The target was a DUF1858 domain-containing protein from the Parcubacteria group.

Target sequence: MKITRKTKLKEIINDEKLRTILEEFGFPCLFCPHMKSEIETLEIGYVCDNYGIDDKKLIKKLNE

Starting nanobody, numbered sequentially along the chain: EVQLVESGGGLVQPGGSLRLSCAASGFTFNEYTNIGWVRRAPGKGEELVAYLRIRYGSTDYADSVKGRFTISADISKNTAYLQMNSLRVEDTAVYYCAKAFIFYDYYFDHWGQGTLVTVSS

This is the structural model for those sequences.
Amino acid sequence: MKITRKTKLKEIINDEKLRTILEEFGFPCLFCPHMKSEIETLEIGYVCDNYGIDDKKLIKKLNE
Amino acid sequence: EVQLVESGGGLVQPGGSLRLSCAASGFTFNEYTNIGWVRRAPGKGEELVAYLRIRYGSTDYADSVKGRFTISADISKNTAYLQMNSLRVEDTAVYYCAKAFIFYDYYFDHWGQGTLVTVSS
Repeated sequence: MKITRKTKLKEIINDEKLRTILEEFGFPCLFCPHMKSEIETLEIGYVCDNYGIDDKKLIKKLNE
Repeated sequence: EVQLVESGGGLVQPGGSLRLSCAASGFTFNEYTNIGWVRRAPGKGEELVAYLRIRYGSTDYADSVKGRFTISADISKNTAYLQMNSLRVEDTAVYYCAKAFIFYDYYFDHWGQGTLVTVSS
């Protein structure tokens, strides 16, 4: 699977290795109670922009 | 680093108007960005006065400010605003801009330093 800025968070959130990488780069809590259902359509690029995360470094790491 | 910087506070007479600005740096507003304005008056707790969901263009206001305050954002300027009209003495407070967690509404993960609004004759 090739991961890009347009990859939906739901497509990778259940992969423990990928989730750990997301958290290391500064994604907010991925399993906090009462998360909005919009997480299912949310692209990882929007999270990066919202939190000032280096999307190029993250995407490189996610695809390794 | 994520920063929010408020400006536009000051001293104003009852019935007057002020426009507060909240400039963001270290991150970029997008359609999933939600912004709130929270105020803290002397001897009182925090009150969420306005909340904007950029994706839907929807707004929520506290009953105490409804019809007088307007929240907005300009994504191209990475800035949110609070237009405050018909100000009253009870609107005197420190006003904080805050960015919501991307995953749920009404909970904020970044706050500005606050700007003081004093409404007095």

All structures and outcomes described here were predicted rather than measured, and may not reflect real binding.

The first trial made the replacements G26Q, T28Y and F103E in the starting nanobody, the initial template. In CDR1, G26 grazed target Y51 and G52, and T28 formed a backbone hydrogen bond with target D49. In CDR3, F103 lay among target L9, P28, C29, L30, M35, I39 and L42. The predicted interaction was weaker than the template's, and the variant could not be placed reliably. A charge in that hydrophobic pocket was a plausible cause, although it was not tested alone.

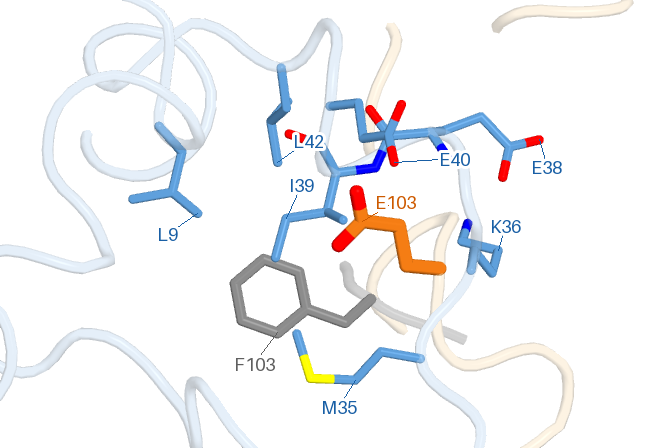
F103E overlaid on the template's pose near target L9, M35 and L42, with the old side chain gray, the new one orange and target residues blue. The close-ups each come from a single predicted structure, whose polar contacts are dashed; only those that persist from model to model count as bonds in the text.

The second trial combined Y32F, F101Y and Y104L. Binder Y32 in CDR1 rested against target L42 and Y46, while in CDR3, F101 brushed target P28 and Y51, and Y104 met target C32 and M35. The changes seemed to hurt predicted binding. No dependable arrangement emerged, and their effects could not be separated.

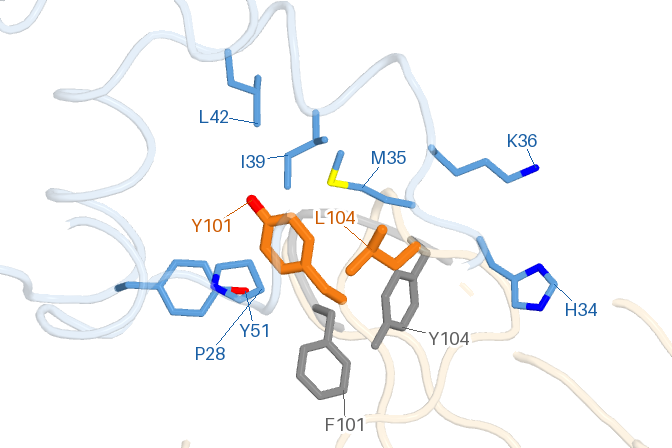
Y104L and F101Y near target P28, M35 and Y51.

The third trial, F27Q, replaced a CDR1 ring that lay against target N50 and Y51. The prediction classed it as affinity-reducing. The binder's position became uncertain, perhaps because a flexible, polar glutamine could not cover the target tyrosine as phenylalanine had.

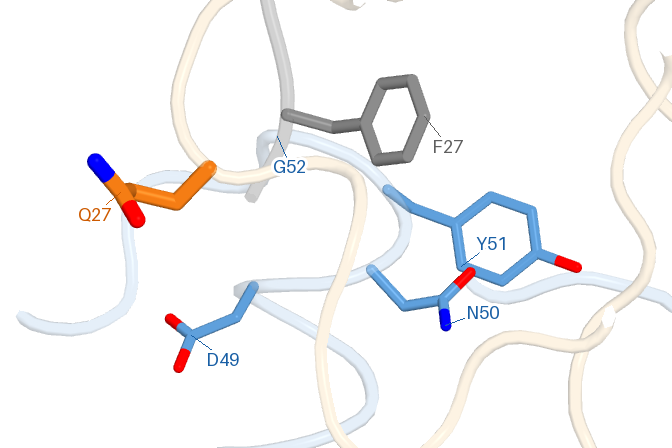
F27Q overlaid on the template's pose beside target N50 and Y51.

The fourth trial, Y32V, shortened the side chain that met target L42 and Y46. This compromised computed affinity and left the complex poorly defined. Valine, although hydrophobic, probably lacked the reach of an aromatic ring.

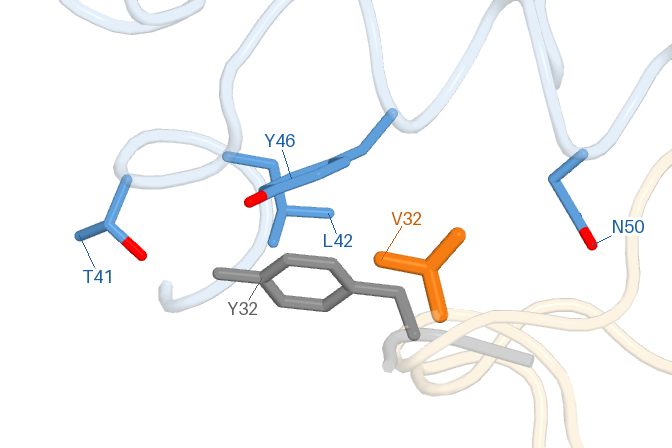
Y32V beside target L42 and Y46.

The fifth trial paired Y32T, facing the same patch, with R55K in CDR2, where arginine only skimmed target E38 and T41. Relative to the template, the modelled interaction was weaker, with no trustworthy geometry. Threonine may have shared valine's short reach, though R55K could also have contributed.

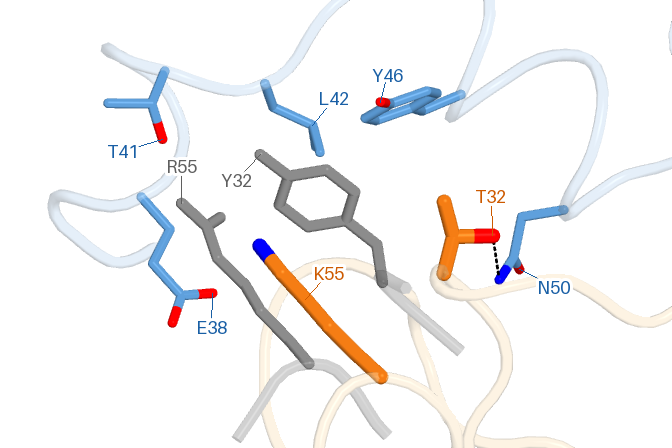
Y32T and R55K near target E38, T41, L42 and Y46.

The sixth trial introduced F27H and N30H into CDR1. F27 covered target N50 and Y51, and N30 leaned on target Y46 and hydrogen-bonded to its backbone. The pair appeared to harm predicted binding, and the docking became uncertain. Histidine may have been too polar at one position or too bulky at the other.

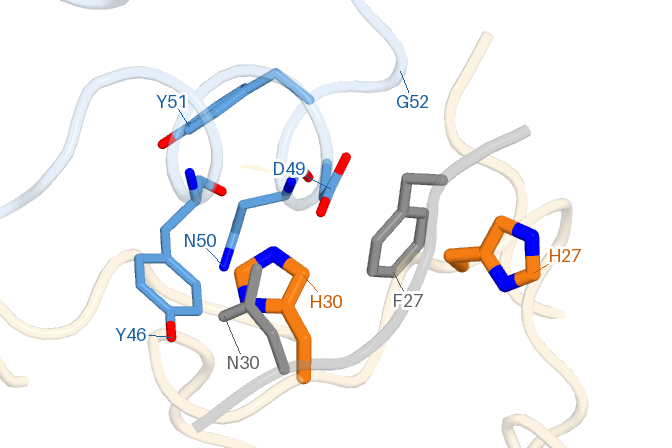
N30H and F27H overlaid on the template's pose near target Y46, N50 and Y51.

The seventh trial altered CDR3 with F101L, I102G and Y104D. F101 had only glancing contacts and Y104 met target C32 and M35, while I102 sat against target L42, V47, N50 and Y51. The variant was predicted to be affinity-reducing and had no well-defined placement. Glycine would remove central packing and loosen the loop, and aspartate would put a charge near nonpolar residues, so either could have been responsible.

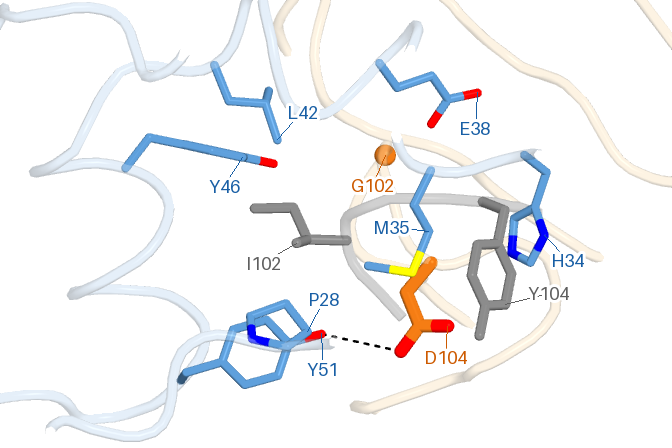
Y104D and I102G near target M35, L42 and Y51.

The eighth trial, F103Y, added a hydroxyl to the ring in the target's hydrophobic pocket. It boosted predicted affinity, and the variant became the template. Y103 kept most of the packing, though contact with target L30 and a backbone bond to target K36 were no longer seen. Binder E31 now pressed on target Y46 and binder F101 on target C32, while binder Y104 left target M35. The hydroxyl may have suited backbone groups lining the pocket, although this model showed no such bond.

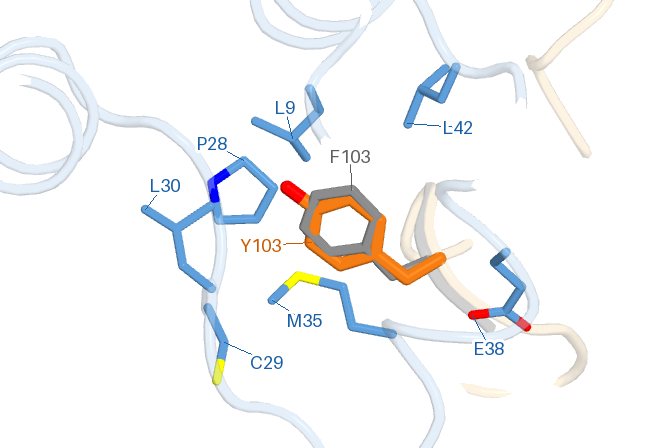
F103Y among target L9, P28, C29, M35 and L42.

The ninth trial made Y104I, replacing a tyrosine that now rested on target H34. The predicted interaction was neither clearly stronger nor weaker, and the template was kept. I104 touched target C32 while binder F101 lost its contact there, suggesting an even exchange of peripheral packing.

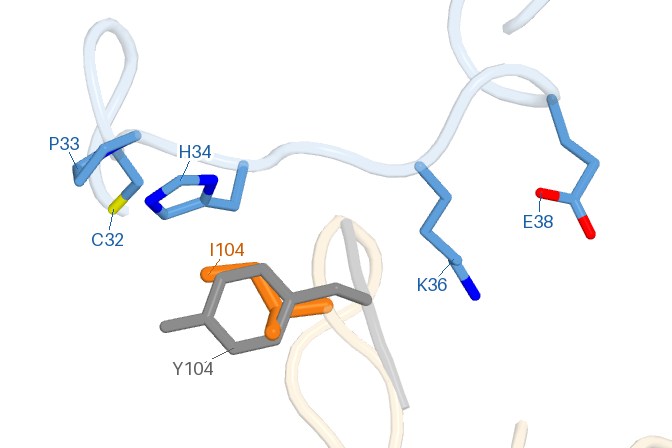
Y104I near target C32, P33 and H34.

The tenth trial combined Y32W, N34D and F101L. Y32 lay on target L42 and Y46, N34 in CDR1 had no consistent partner, and F101 touched target P28, C29 and C32. The changes seemed to help predicted binding greatly, and all were carried forward. W32 extended its packing to target E38 and I39, and its backbone bonded to target N50. D34 formed a salt bridge with target K36, whereas L101 retained only target P28. Binder R53 also paired with target E38, and binder Y104 gained contacts with target P33 and M35. The broader ring and the complementary charges were likely contributors, but no replacement was isolated.

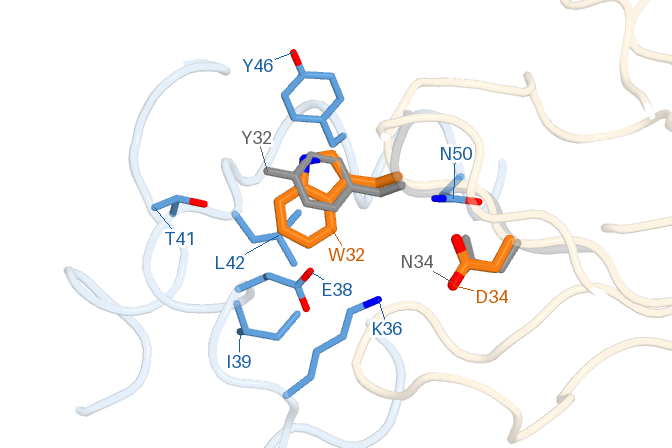
Y32W and N34D near target K36, E38, I39, L42 and Y46.

The eleventh trial, F27Y, added a hydroxyl to the ring beside target N50 and Y51. It was classed as strongly affinity-reducing in the prediction. Y27 kept the same neighbours, while binder R53 lost its salt bridge to target E38 and binder R55 moved against that glutamate. These modest shifts did not readily explain so large a loss.

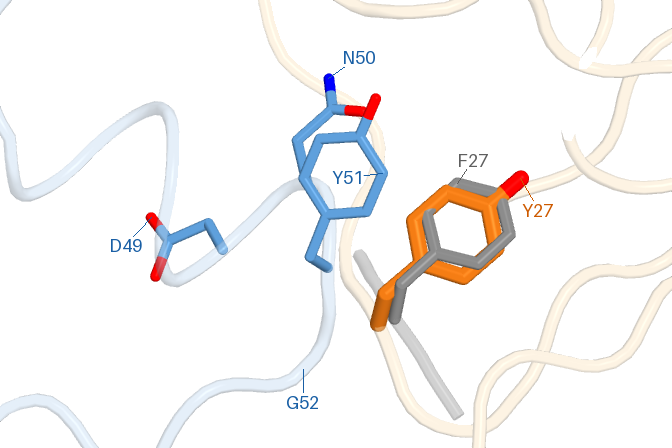
F27Y beside target N50 and Y51.

The twelfth trial made W32Y, Y103F and Y104S. W32 spanned target E38, I39, L42 and Y46, Y103 filled the pocket and by now hydrogen-bonded to the backbone of target P28, and Y104 lay along target C32 to M35. The replacements severely compromised expected affinity. Y32 reached only target L42 and Y46, F103 lost target L9, P28, C29 and M35, and S104 touched only target H34. Binder N30 and E31 also lost contacts with target Y46, so both loops appeared less well seated.

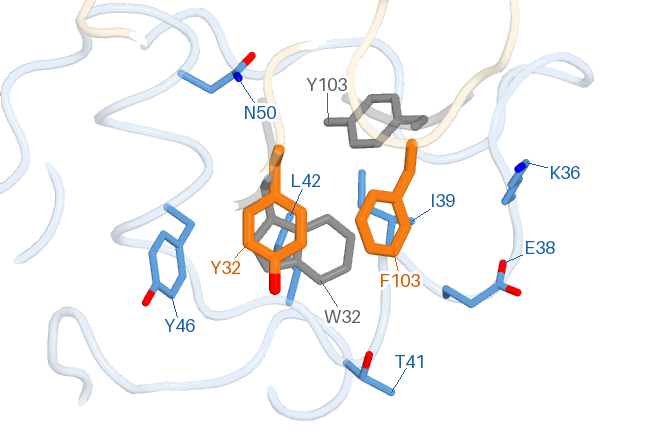
Y103F and W32Y near target E38, I39, L42 and Y46.

The thirteenth trial paired E31D with Y104I. E31 in CDR1 touched and hydrogen-bonded to target Y46, and Y104 followed the target loop from C32 to M35, bonding to its backbone at P33. The predicted interaction was stronger, and this variant became the template. Yet D31 had no stable partner, I104 only grazed the loop, and the salt bridge between binder R53 and target E38 disappeared. The contacts did not explain the gain, but suggested that these interactions were dispensable.

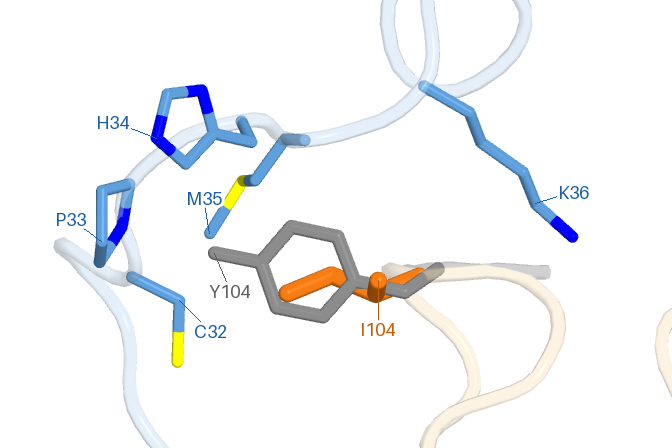
Y104I beside target C32, P33, H34 and M35.

The fourteenth trial, T33S, removed a methyl group from a CDR1 residue hydrogen-bonded to target N50. The change seemed to hurt predicted binding badly, leaving no reliable complex. Since serine retained a hydroxyl, threonine's branch may have oriented that group or supported the loop.

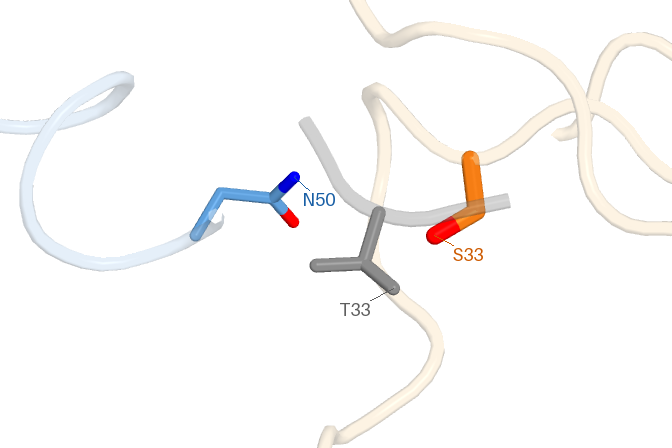
T33S beside target N50.

The fifteenth trial, K99S, shortened a CDR3 lysine that hydrogen-bonded to target N50 and Y51 and lay against the latter. The prediction placed it as strongly affinity-reducing, with the binder's orientation unresolved. Serine was probably too short to reach either partner.

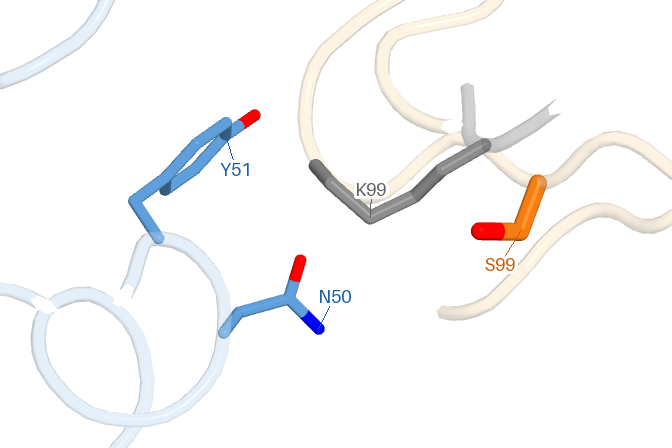
K99S near target N50 and Y51.

The sixteenth trial combined K99H, Y103W and H110F in CDR3. K99 engaged target N50 and Y51, Y103 occupied the pocket, and H110 rested on target Y51. The replacements largely spared predicted affinity, and the template was unchanged. H99 still bonded to target N50, and both H99 and F110 contacted target Y51. W103 filled the pocket and bonded to the backbone of target C29, its ring NH plausibly standing in for the hydroxyl. Binder Y56 lost its bond to target E38, and binder R55 approached the similarly charged target K36, which may have offset any gains.

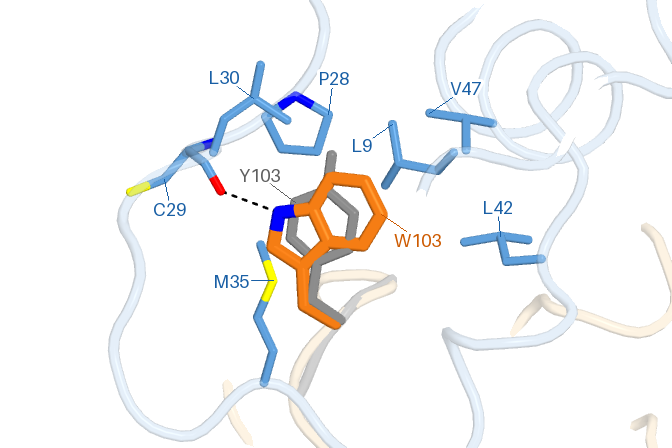
Y103W among target L9, P28, C29, L30 and V47.

The seventeenth trial made I102Q and Y103F. I102 sat against target L42, V47, N50 and Y51, and Y103 bonded to the backbone of target P28 within the pocket. The computed interaction was far weaker than the template's, and no credible arrangement emerged. A polar amide on a largely nonpolar surface and the missing hydroxyl were both possible causes.

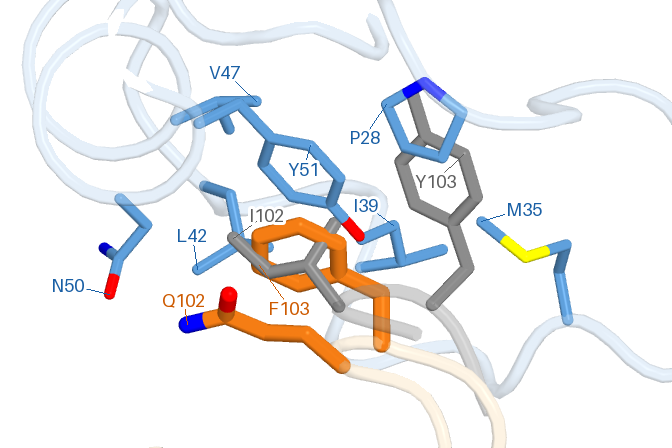
Y103F and I102Q near target P28, L42, V47 and Y51.

The eighteenth trial paired I102Q, on the same surface, with R55Y, where arginine made only fleeting contact with target E38 and T41. The changes appeared to damage predicted binding severely, and the placement was again uncertain. As the replacement shared with the preceding trial, I102Q was the likelier cause, though it was never tested alone.

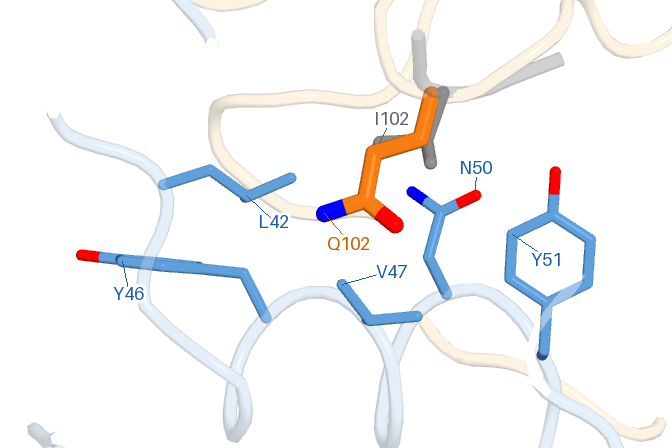
I102Q overlaid on the template's pose near target L42, V47 and Y51.

The nineteenth trial made Y103F alone, removing the hydroxyl directed at the backbone of target P28. It was predicted to be strongly affinity-reducing, and the complex lost its definition. This supported a role for a hydrogen bond donor in the pocket. Because the starting design had docked with phenylalanine there, the size of the penalty probably depended on the surrounding sequence.

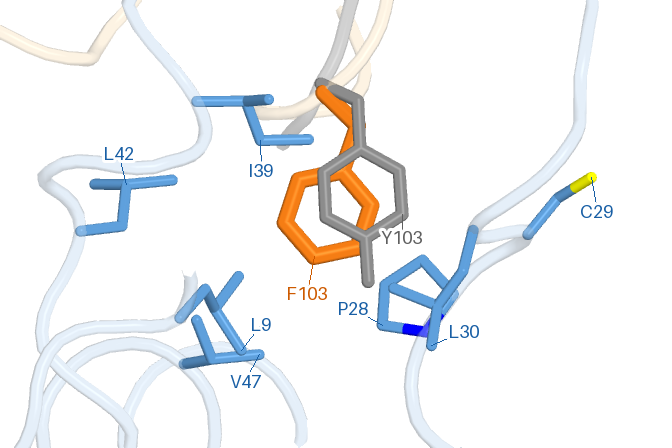
Y103F among target L9, P28, C29 and L42.

The best design was that of the thirteenth trial, which carried E31D, Y32W, N34D, F101L, F103Y and Y104I. Its interface was confidently modelled, and its predicted binding was far better than that of the starting nanobody.

Final sequence: EVQLVESGGGLVQPGGSLRLSCAASGFTFNDWTDIGWVRRAPGKGEELVAYLRIRYGSTDYADSVKGRFTISADISKNTAYLQMNSLRVEDTAVYYCAKALIYIDYYFDHWGQGTLVTVSS

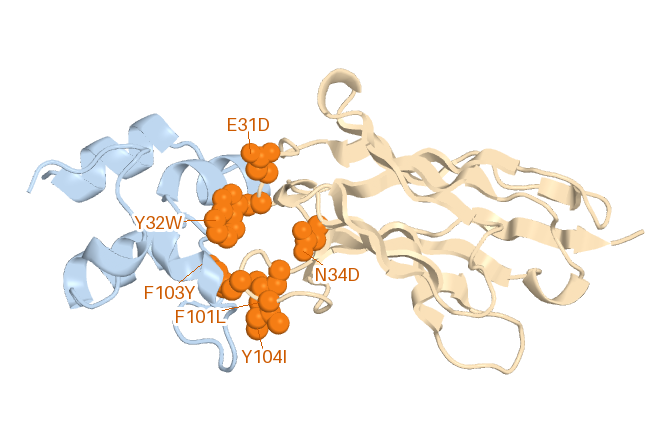
The final complex, with the target pale blue, the binder pale orange and side chains that differed from the start as orange spheres.

Taken together, the predictions favored a binder that filled the pocket formed by target L9, P28, C29, M35, I39 and L42 with an aromatic residue able to donate a hydrogen bond. Tyrosine at binder position 103 met this need, and tryptophan was tolerated alongside other replacements. Beside it, they favored hydrophobic I102 against target L42, V47 and Y51, a large aromatic residue at binder position 32 across target I39, L42 and Y46, and an aspartate at binder position 34 facing target K36, although the evidence for I102, W32 and D34 came from combined replacements. Around target N50 and Y51, they favored binder F27, T33 and a side chain at position 99 long enough to form a hydrogen bond.

Binder positions 31, 101 and 104 appeared more permissive. The predictions disfavored small residues at binder positions 32 and 99, serine at 33, glutamine or even tyrosine at 27, and phenylalanine at 103. Variants carrying glutamate at 103, or glycine or glutamine at 102, were also predicted to bind less well.